The target is an SRPBCC family protein from Gammaproteobacteria.

Target sequence: MSVVMQNQIQIAVARARVFAYVTQPWLWHEWHPNSQSAQAEVERLQVGDEFDEVIAVQPLAPLPPRLIRQTHYVVEESVPDELWQVRGDTGDGWLVIRYELDAVPSPDGEQTCFKRTLSFDVSGMTRILLPALKRQMLKTSRQALENLKIKLESV

Starting minibinder sequence: SELEKEFEEDVKAYIETAKNIIEFAKKYGPKDGEALELARRALIEIALAIEKDIEEYKKKKAAQ

Predicted starting complex, target first:
Amino acid sequence: MSVVMQNQIQIAVARARVFAYVTQPWLWHEWHPNSQSAQAEVERLQVGDEFDEVIAVQPLAPLPPRLIRQTHYVVEESVPDELWQVRGDTGDGWLVIRYELDAVPSPDGEQTCFKRTLSFDVSGMTRILLPALKRQMLKTSRQALENLKIKLESV
Amino acid sequence: SELEKEFEEDVKAYIETAKNIIEFAKKYGPKDGEALELARRALIEIALAIEKDIEEYKKKKAAQ
Repeated sequence: MSVVMQNQIQIAVARARVFAYVTQPWLWHEWHPNSQSAQAEVERLQVGDEFDEVIAVQPLAPLPPRLIRQTHYVVEESVPDELWQVRGDTGDGWLVIRYELDAVPSPDGEQTCFKRTLSFDVSGMTRILLPALKRQMLKTSRQALENLKIKLESV
Repeated sequence: SELEKEFEEDVKAYIETAKNIIEFAKKYGPKDGEALELARRALIEIALAIEKDIEEYKKKKAAQ
């Protein structure tokens, strides 16, 4: 059974800036605690393009056991400034990351309601730890959105 | 409260994980000493995680 989690945050920056930043996986390590690095052969990802990411999770944080995953992604959807979705293969599971951006009017210009949906499943021995893994990933997903807001609003 | 809800969700997750470890130990432990040792170690880690969660909850509660 797959796990789905969703969070959102309002960012005082226009959608174009938010979209441009979050669709560069090689920059995810700047705001998402689990992202270690990412690489692509292209500078601007389009539907069908691929990239790789190293992710690390710690299901029983702060305790030592860490799960390191090499993940290969394909961009499935990209609607500029509105929607972006990628599908990843971790070898022992899969994940899907979906970004949805809505414009929010304000006296100081357009702001963004940024919604991130993470879907994933794991197999084998990792499933034993799934309940704890899910809680940790929910917490880091919340932290990631807070980090993203701080990063974008400070420029 | 939101603090109490977060603590309850953590506790549920740790308990469910411990149940999974116990089921693993029941299935493989009687015939595989390494499986039993892995289960023992994993349960110790869960107990330590619960201990830390309790300490953090008490500190945050006292600060309210």

All the structures and binding effects described here are computed predictions, and none has been measured.

The first step, A13F in the binder's first helix, is predicted to be harmful. The small alanine rests against the target's P131 and R135, and with phenylalanine in its place the model cannot settle on a bound arrangement. There may be too little room for a ring. The starting design remains the parent, the best design so far and the basis for the next mutation.

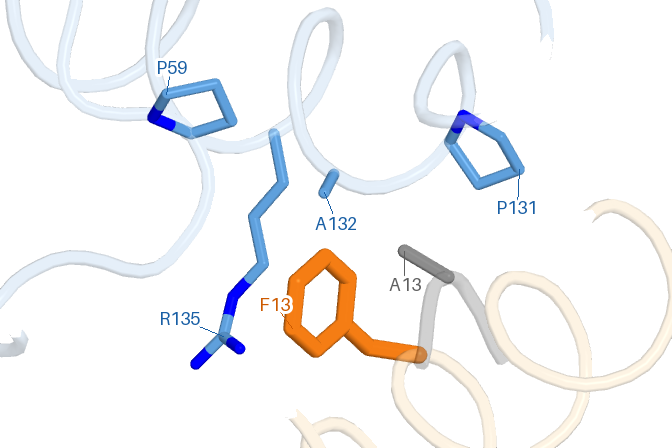
A13F beside target P59, P131, A132 and R135, with the old side chain in gray, the new one in orange and target residues in blue. Here and below, any dashes link polar atoms that lie close in one sampled model; some don't hold up in repeat predictions, and the text doesn't count them.

With E6L, nearer the start of that helix, computed binding goes down. The glutamate forms salt bridges with target R135 and R142, pairing its negative charge with their positive ones. Leucine has no charge to offer, and the variant cannot be placed reliably on the target. E6 stays.

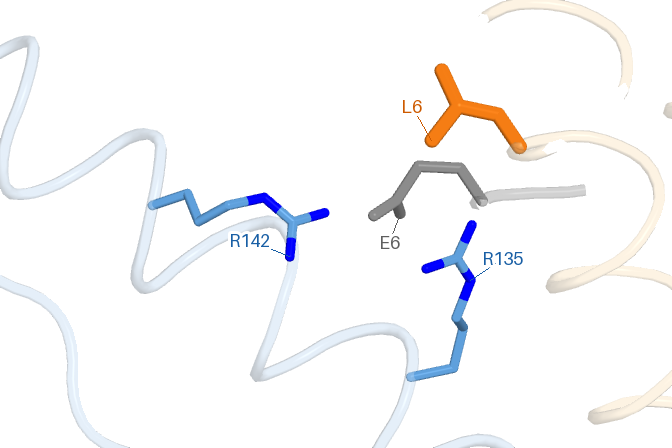
E6L with the target's R135 and R142.

N20I, further along helix 1, weakens the modelled interaction. Asparagine lies against target I128 and hydrogen bonds to its backbone. An isoleucine side chain cannot make that bond, which may be part of the cost, although the variant's position is too uncertain to tell.

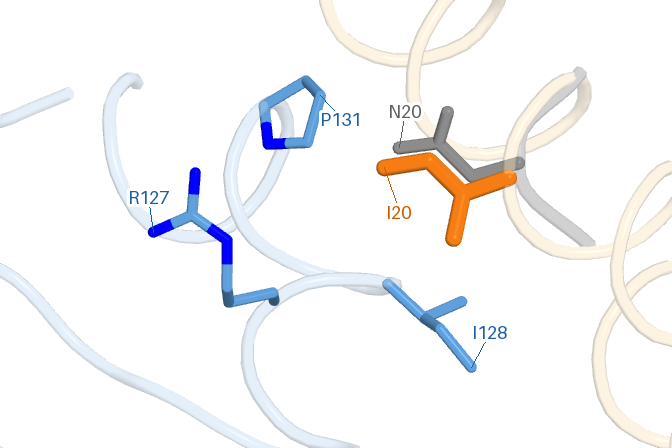
N20I laid onto the parent's pose, near target R127, I128 and P131.

Putting arginine there, N20R, also makes the design less likely to bind, by the model. Arginine can donate hydrogen bonds, but it is charged and much longer than asparagine, and no dependable complex emerges. Being polar is apparently not enough to replace the fit at target I128.

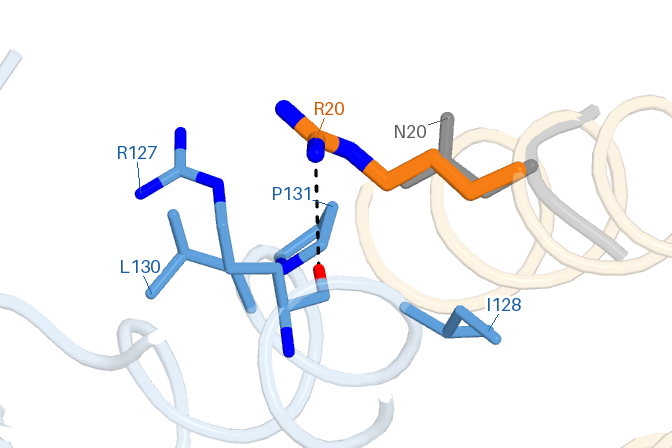
N20R among target R127, I128, L130 and P131.

In the binder's second helix, E45L is predicted to stabilize the complex. The glutamate only grazes L60 and L63 in a target loop. Leucine settles against target P65, and binder A49 gains a contact with target L60. This loop is rich in nonpolar residues, so it plausibly prefers a greasy neighbor to a charged one. The variant becomes the parent.

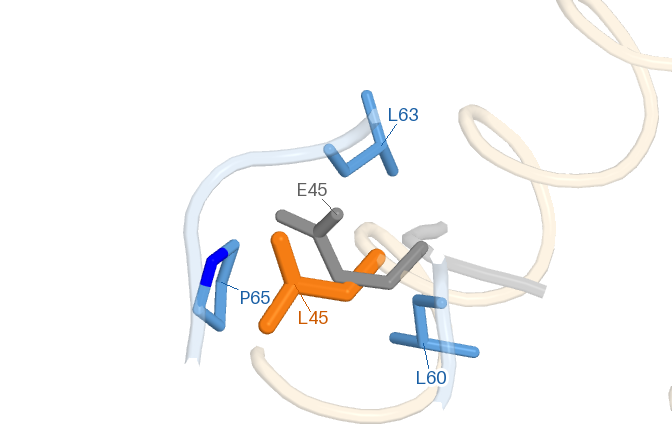
E45L next to target L60, L63 and P65.

Back in helix 1, E16N leaves computed binding about where it was. Both side chains lean on target P131, which suggests that this contact needs neither the charge nor the full length of glutamate. The parent keeps E16.

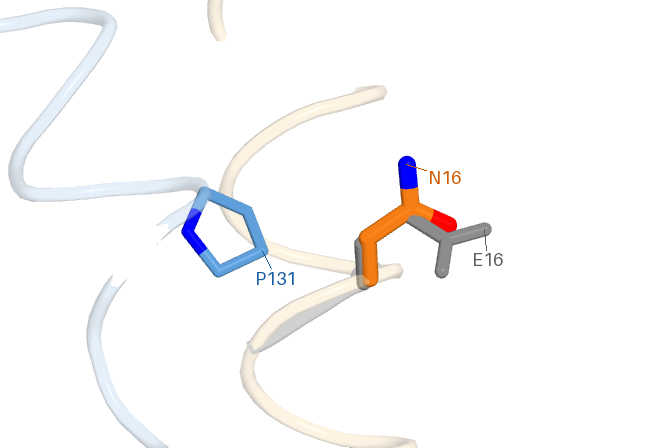
E16N alongside the target's P131.

N20H is predicted to be very harmful. Where asparagine has its hydrogen bond to the backbone of target I128, histidine leaves the model without a clear placement for the binder. Its ring can form hydrogen bonds but may present them at the wrong angle or distance. The mutation is dropped.

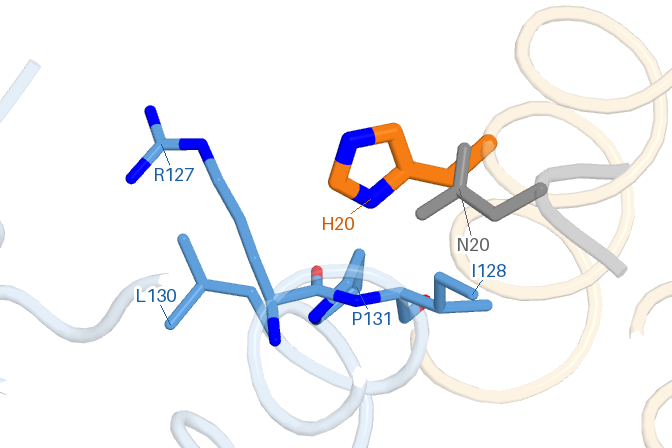
N20H with target R127, I128, L130 and P131.

The modelled interaction gets stronger with A42L in helix 2. The alanine has no consistent contact with the target, while the longer leucine just reaches target M125 and L129. It may help cover those hydrophobic side chains, but such faint contact explains little. L42 joins L45 in the parent.

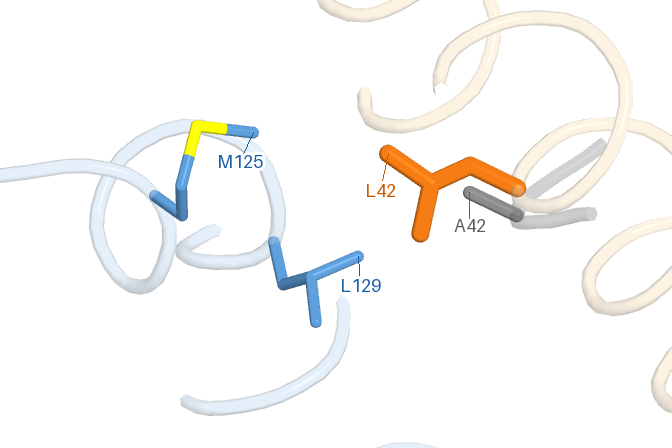
A42L near the target's M125 and L129.

On this new parent, N20Y is predicted to be harmless, with no real gain. Tyrosine gives up the hydrogen bond to target I128 but lies across both I128 and P131. Elsewhere, binder Y14 gains a hydrogen bond to the backbone of target A61, and binder L45 replaces A49 against target L60. These contacts may offset the lost bond, though the changed parent could also be more forgiving. N20 is retained.

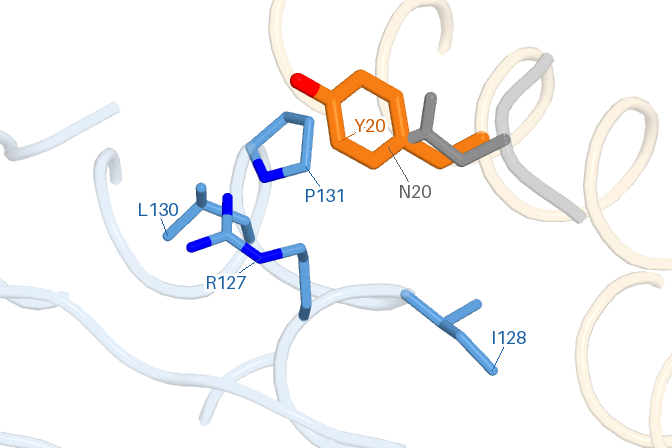
N20Y shown with target R127, I128, L130 and P131.

Shortening an acid in helix 1 with E6D makes little difference to computed binding. Aspartate loses the salt bridge to target R142 but keeps the one to R135, along with a hydrogen bond from the binder's backbone to that same arginine. The R142 pairing therefore looks dispensable. The parent is unchanged.

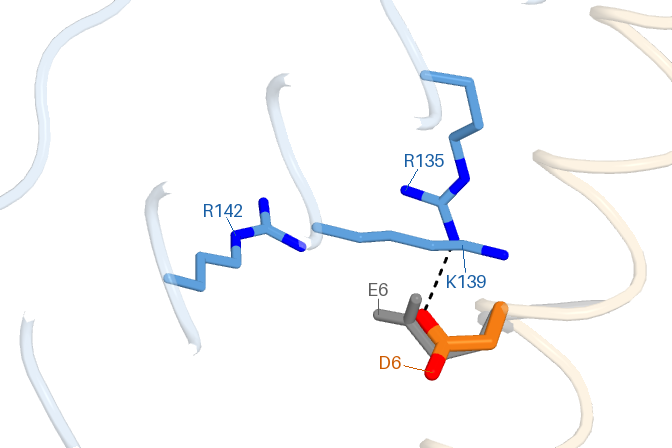
E6D beside target R135, K139 and R142.

E6V, at the same position, is predicted to destabilize the complex. The backbone hydrogen bond to target R135 survives, but the salt bridges are gone, and target L60 trades binder A49 for L45. Taken with the leucine and aspartate results, this suggests that negative charge matters more at position 6 than exact length. Valine is not kept.

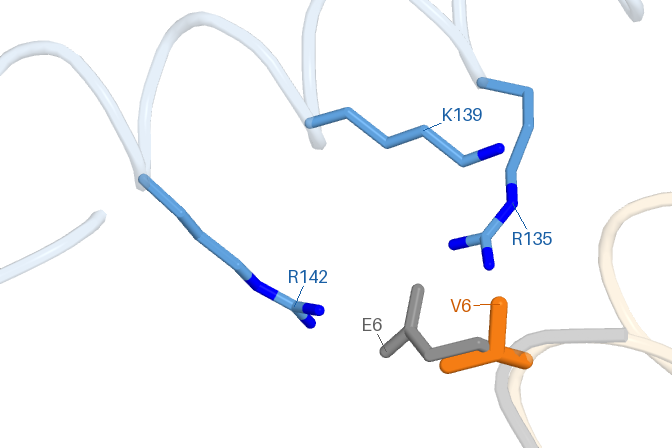
E6V with the target's R135, K139 and R142.

Computed binding goes down with N20T. Threonine still touches target I128, but its hydroxyl does not reproduce the hydrogen bond to the backbone. Binder I21 also comes against I128, and binder L45 takes over from A49 at target L60. A plausible reading is that threonine loses the bond without offering tyrosine's broad surface in return, so N20 stays.

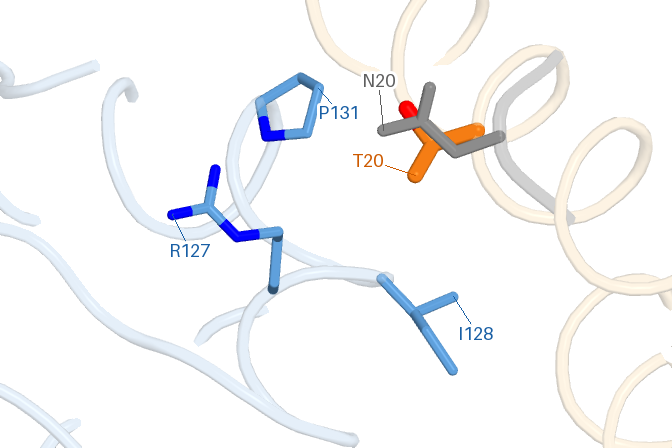
N20T near target R127, I128 and P131.

Y14K, in helix 1, makes the design far more likely to bind, by the model. The tyrosine rests on target L60, whereas lysine hydrogen bonds to the backbone of target A61. Binder L45 now lies against target L60 and L63, while binder A49 loses its contact with L60.

Loops often expose backbone carbonyls, which suit lysine's flexible, positively charged tip. Yet a bond to target A61 also appears with N20Y, for no net gain, so removing the bulky ring and letting the loop fit differently may matter as well. K14 is carried forward with L42 and L45.

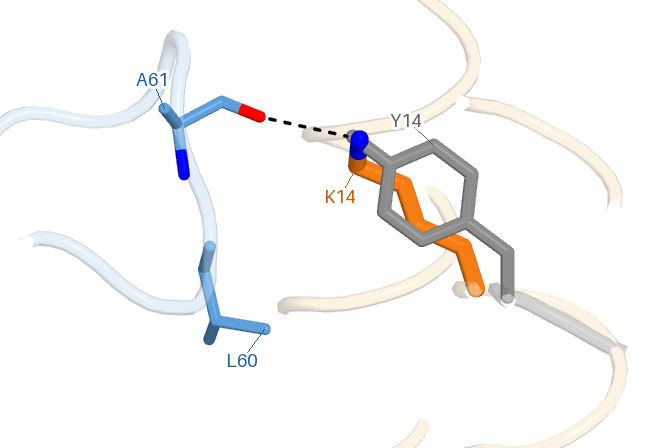
Y14K next to the target's L60 and A61.

In the middle of helix 1, T17W weakens the modelled interaction. Threonine nestles against target L129 and A132 and hydrogen bonds to the A132 backbone. Tryptophan spreads further, adding target P59, L60 and P131 and bonding to the I128 backbone instead, and binder L42 also meets I128. However, binder E9 loses contact with target R135, binder E16 with target P131, and binder N20 loses its hydrogen bond. The big ring seems to gain its contacts at its neighbors' expense, and the parent keeps T17.

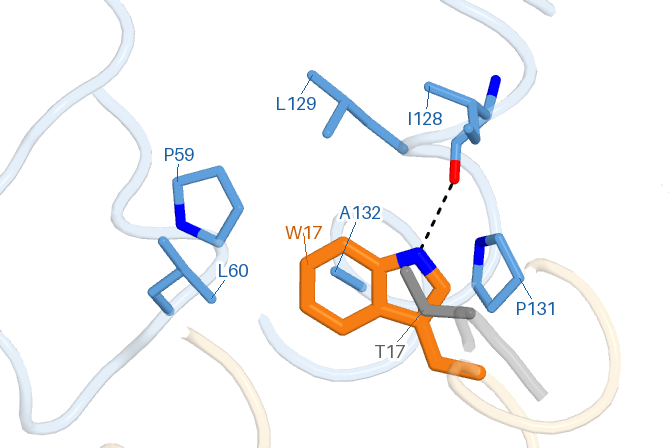
T17W among target P59, L60, I128, L129, P131 and A132.

A25G is predicted to be neutral. Neither residue at this position late in helix 1 makes a lasting contact with the target. Glycine generally makes helices less stable, but no clear penalty shows here. The alanine stays.

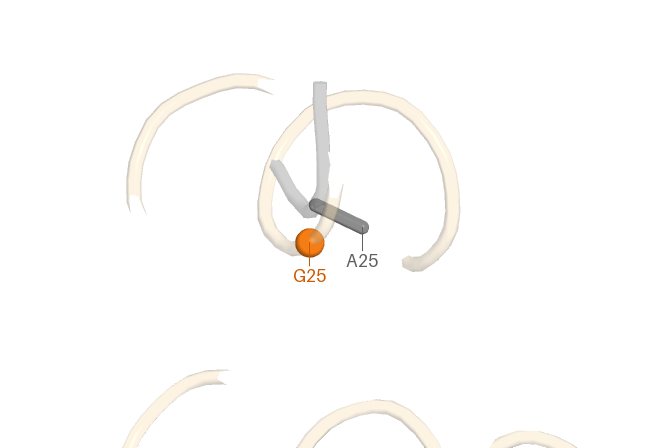
A25G, with no target residue close enough to be drawn.

With D10Y in helix 1, computed binding drops sharply. Aspartate forms salt bridges with target R135 and K139, and tyrosine merely lies against them. Binder E6 also loses its salt bridges to target R135 and R142 and its backbone hydrogen bond. A new salt bridge from binder E9 to target R135 and a contact from binder I46 to target L60 do not make up for it. D10 appears to support the whole charged network, and it is retained.

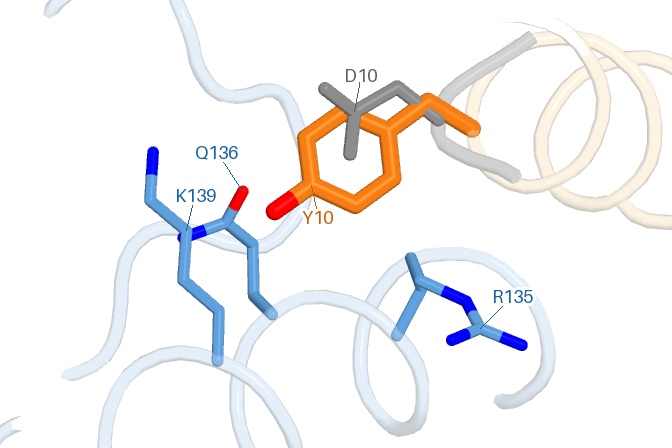
D10Y beside target R135, Q136 and K139.

Trimming a side chain in helix 2 with L45A leaves the modelled interaction about as strong as before. Leucine sits against target L60 and L63, which alanine only brushes. The earlier benefit of E45L may thus owe more to removing glutamate than to adding leucine, although the parent has changed since then. L45 remains.

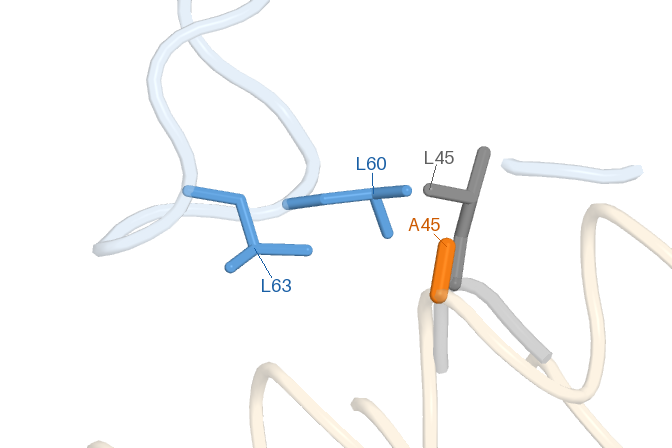
L45A with the target's L60 and L63.

L48F, a turn further along helix 2, is predicted to be harmless but no help. Leucine and phenylalanine both contact target L63, and the ring finds no new partner. Either hydrophobic side chain seems to serve, so the parent keeps L48.

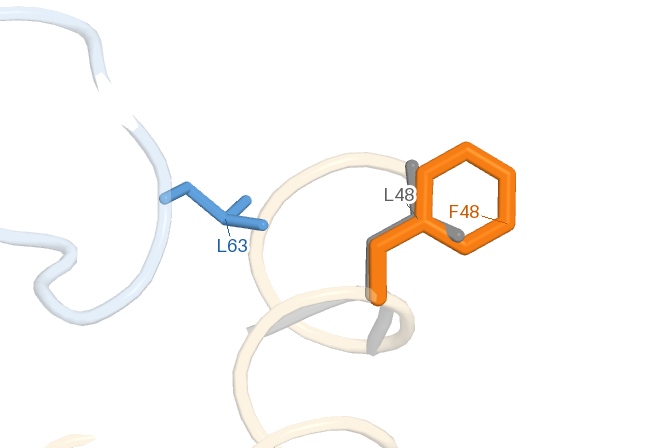
L48F alongside the target's L63.

The best design overall carries Y14K, A42L and E45L. Its computed binding is far better than that of the start, and its interface is predicted with confidence.

Final sequence: SELEKEFEEDVKAKIETAKNIIEFAKKYGPKDGEALELARRLLILIALAIEKDIEEYKKKKAAQ

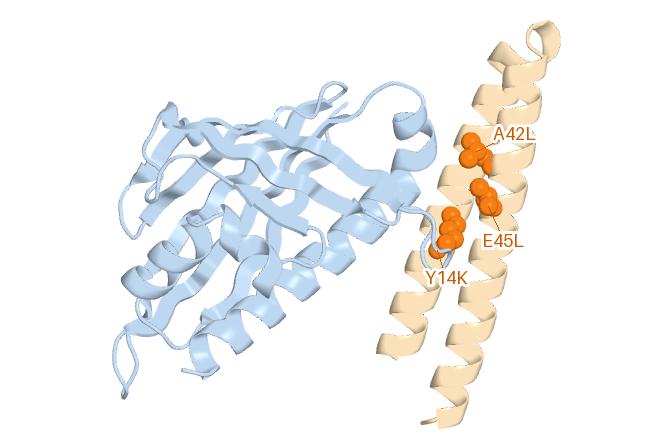
The whole final complex, with the target in pale blue, the binder in pale orange and the side chains that differ from the start as orange spheres.

Against this target, the predictions favor acidic side chains at binder positions 6 and 10, facing the target's R135, K139 and R142. Glutamate or aspartate serves at 6, and aspartate at 10. Every uncharged replacement tried at these positions lowers computed binding, with a large loss for tyrosine at 10.

Along the middle of helix 1, they favor compact residues against the target's stretch from I128 to R135: alanine at 13, and threonine at 17 and asparagine at 20, both of which hydrogen bond to the target's backbone. Large aromatics are best avoided at 13 and 17. Position 20 tolerates tyrosine in the one parent where it is tried, while isoleucine, arginine, threonine and especially histidine are disfavored. Binder F24 covers target M125 and I128, though no step tests it.

At the target loop from L60 to L63, the predictions strongly favor lysine over tyrosine at binder position 14, where it reaches the backbone of target A61. On helix 2 they favor a nonpolar face: leucine at 42 near target M125 and L129, leucine or alanine in place of glutamate at 45, and leucine or phenylalanine at 48. Extra bulk is best avoided wherever it displaces the existing salt bridges and backbone hydrogen bonds without enough in return.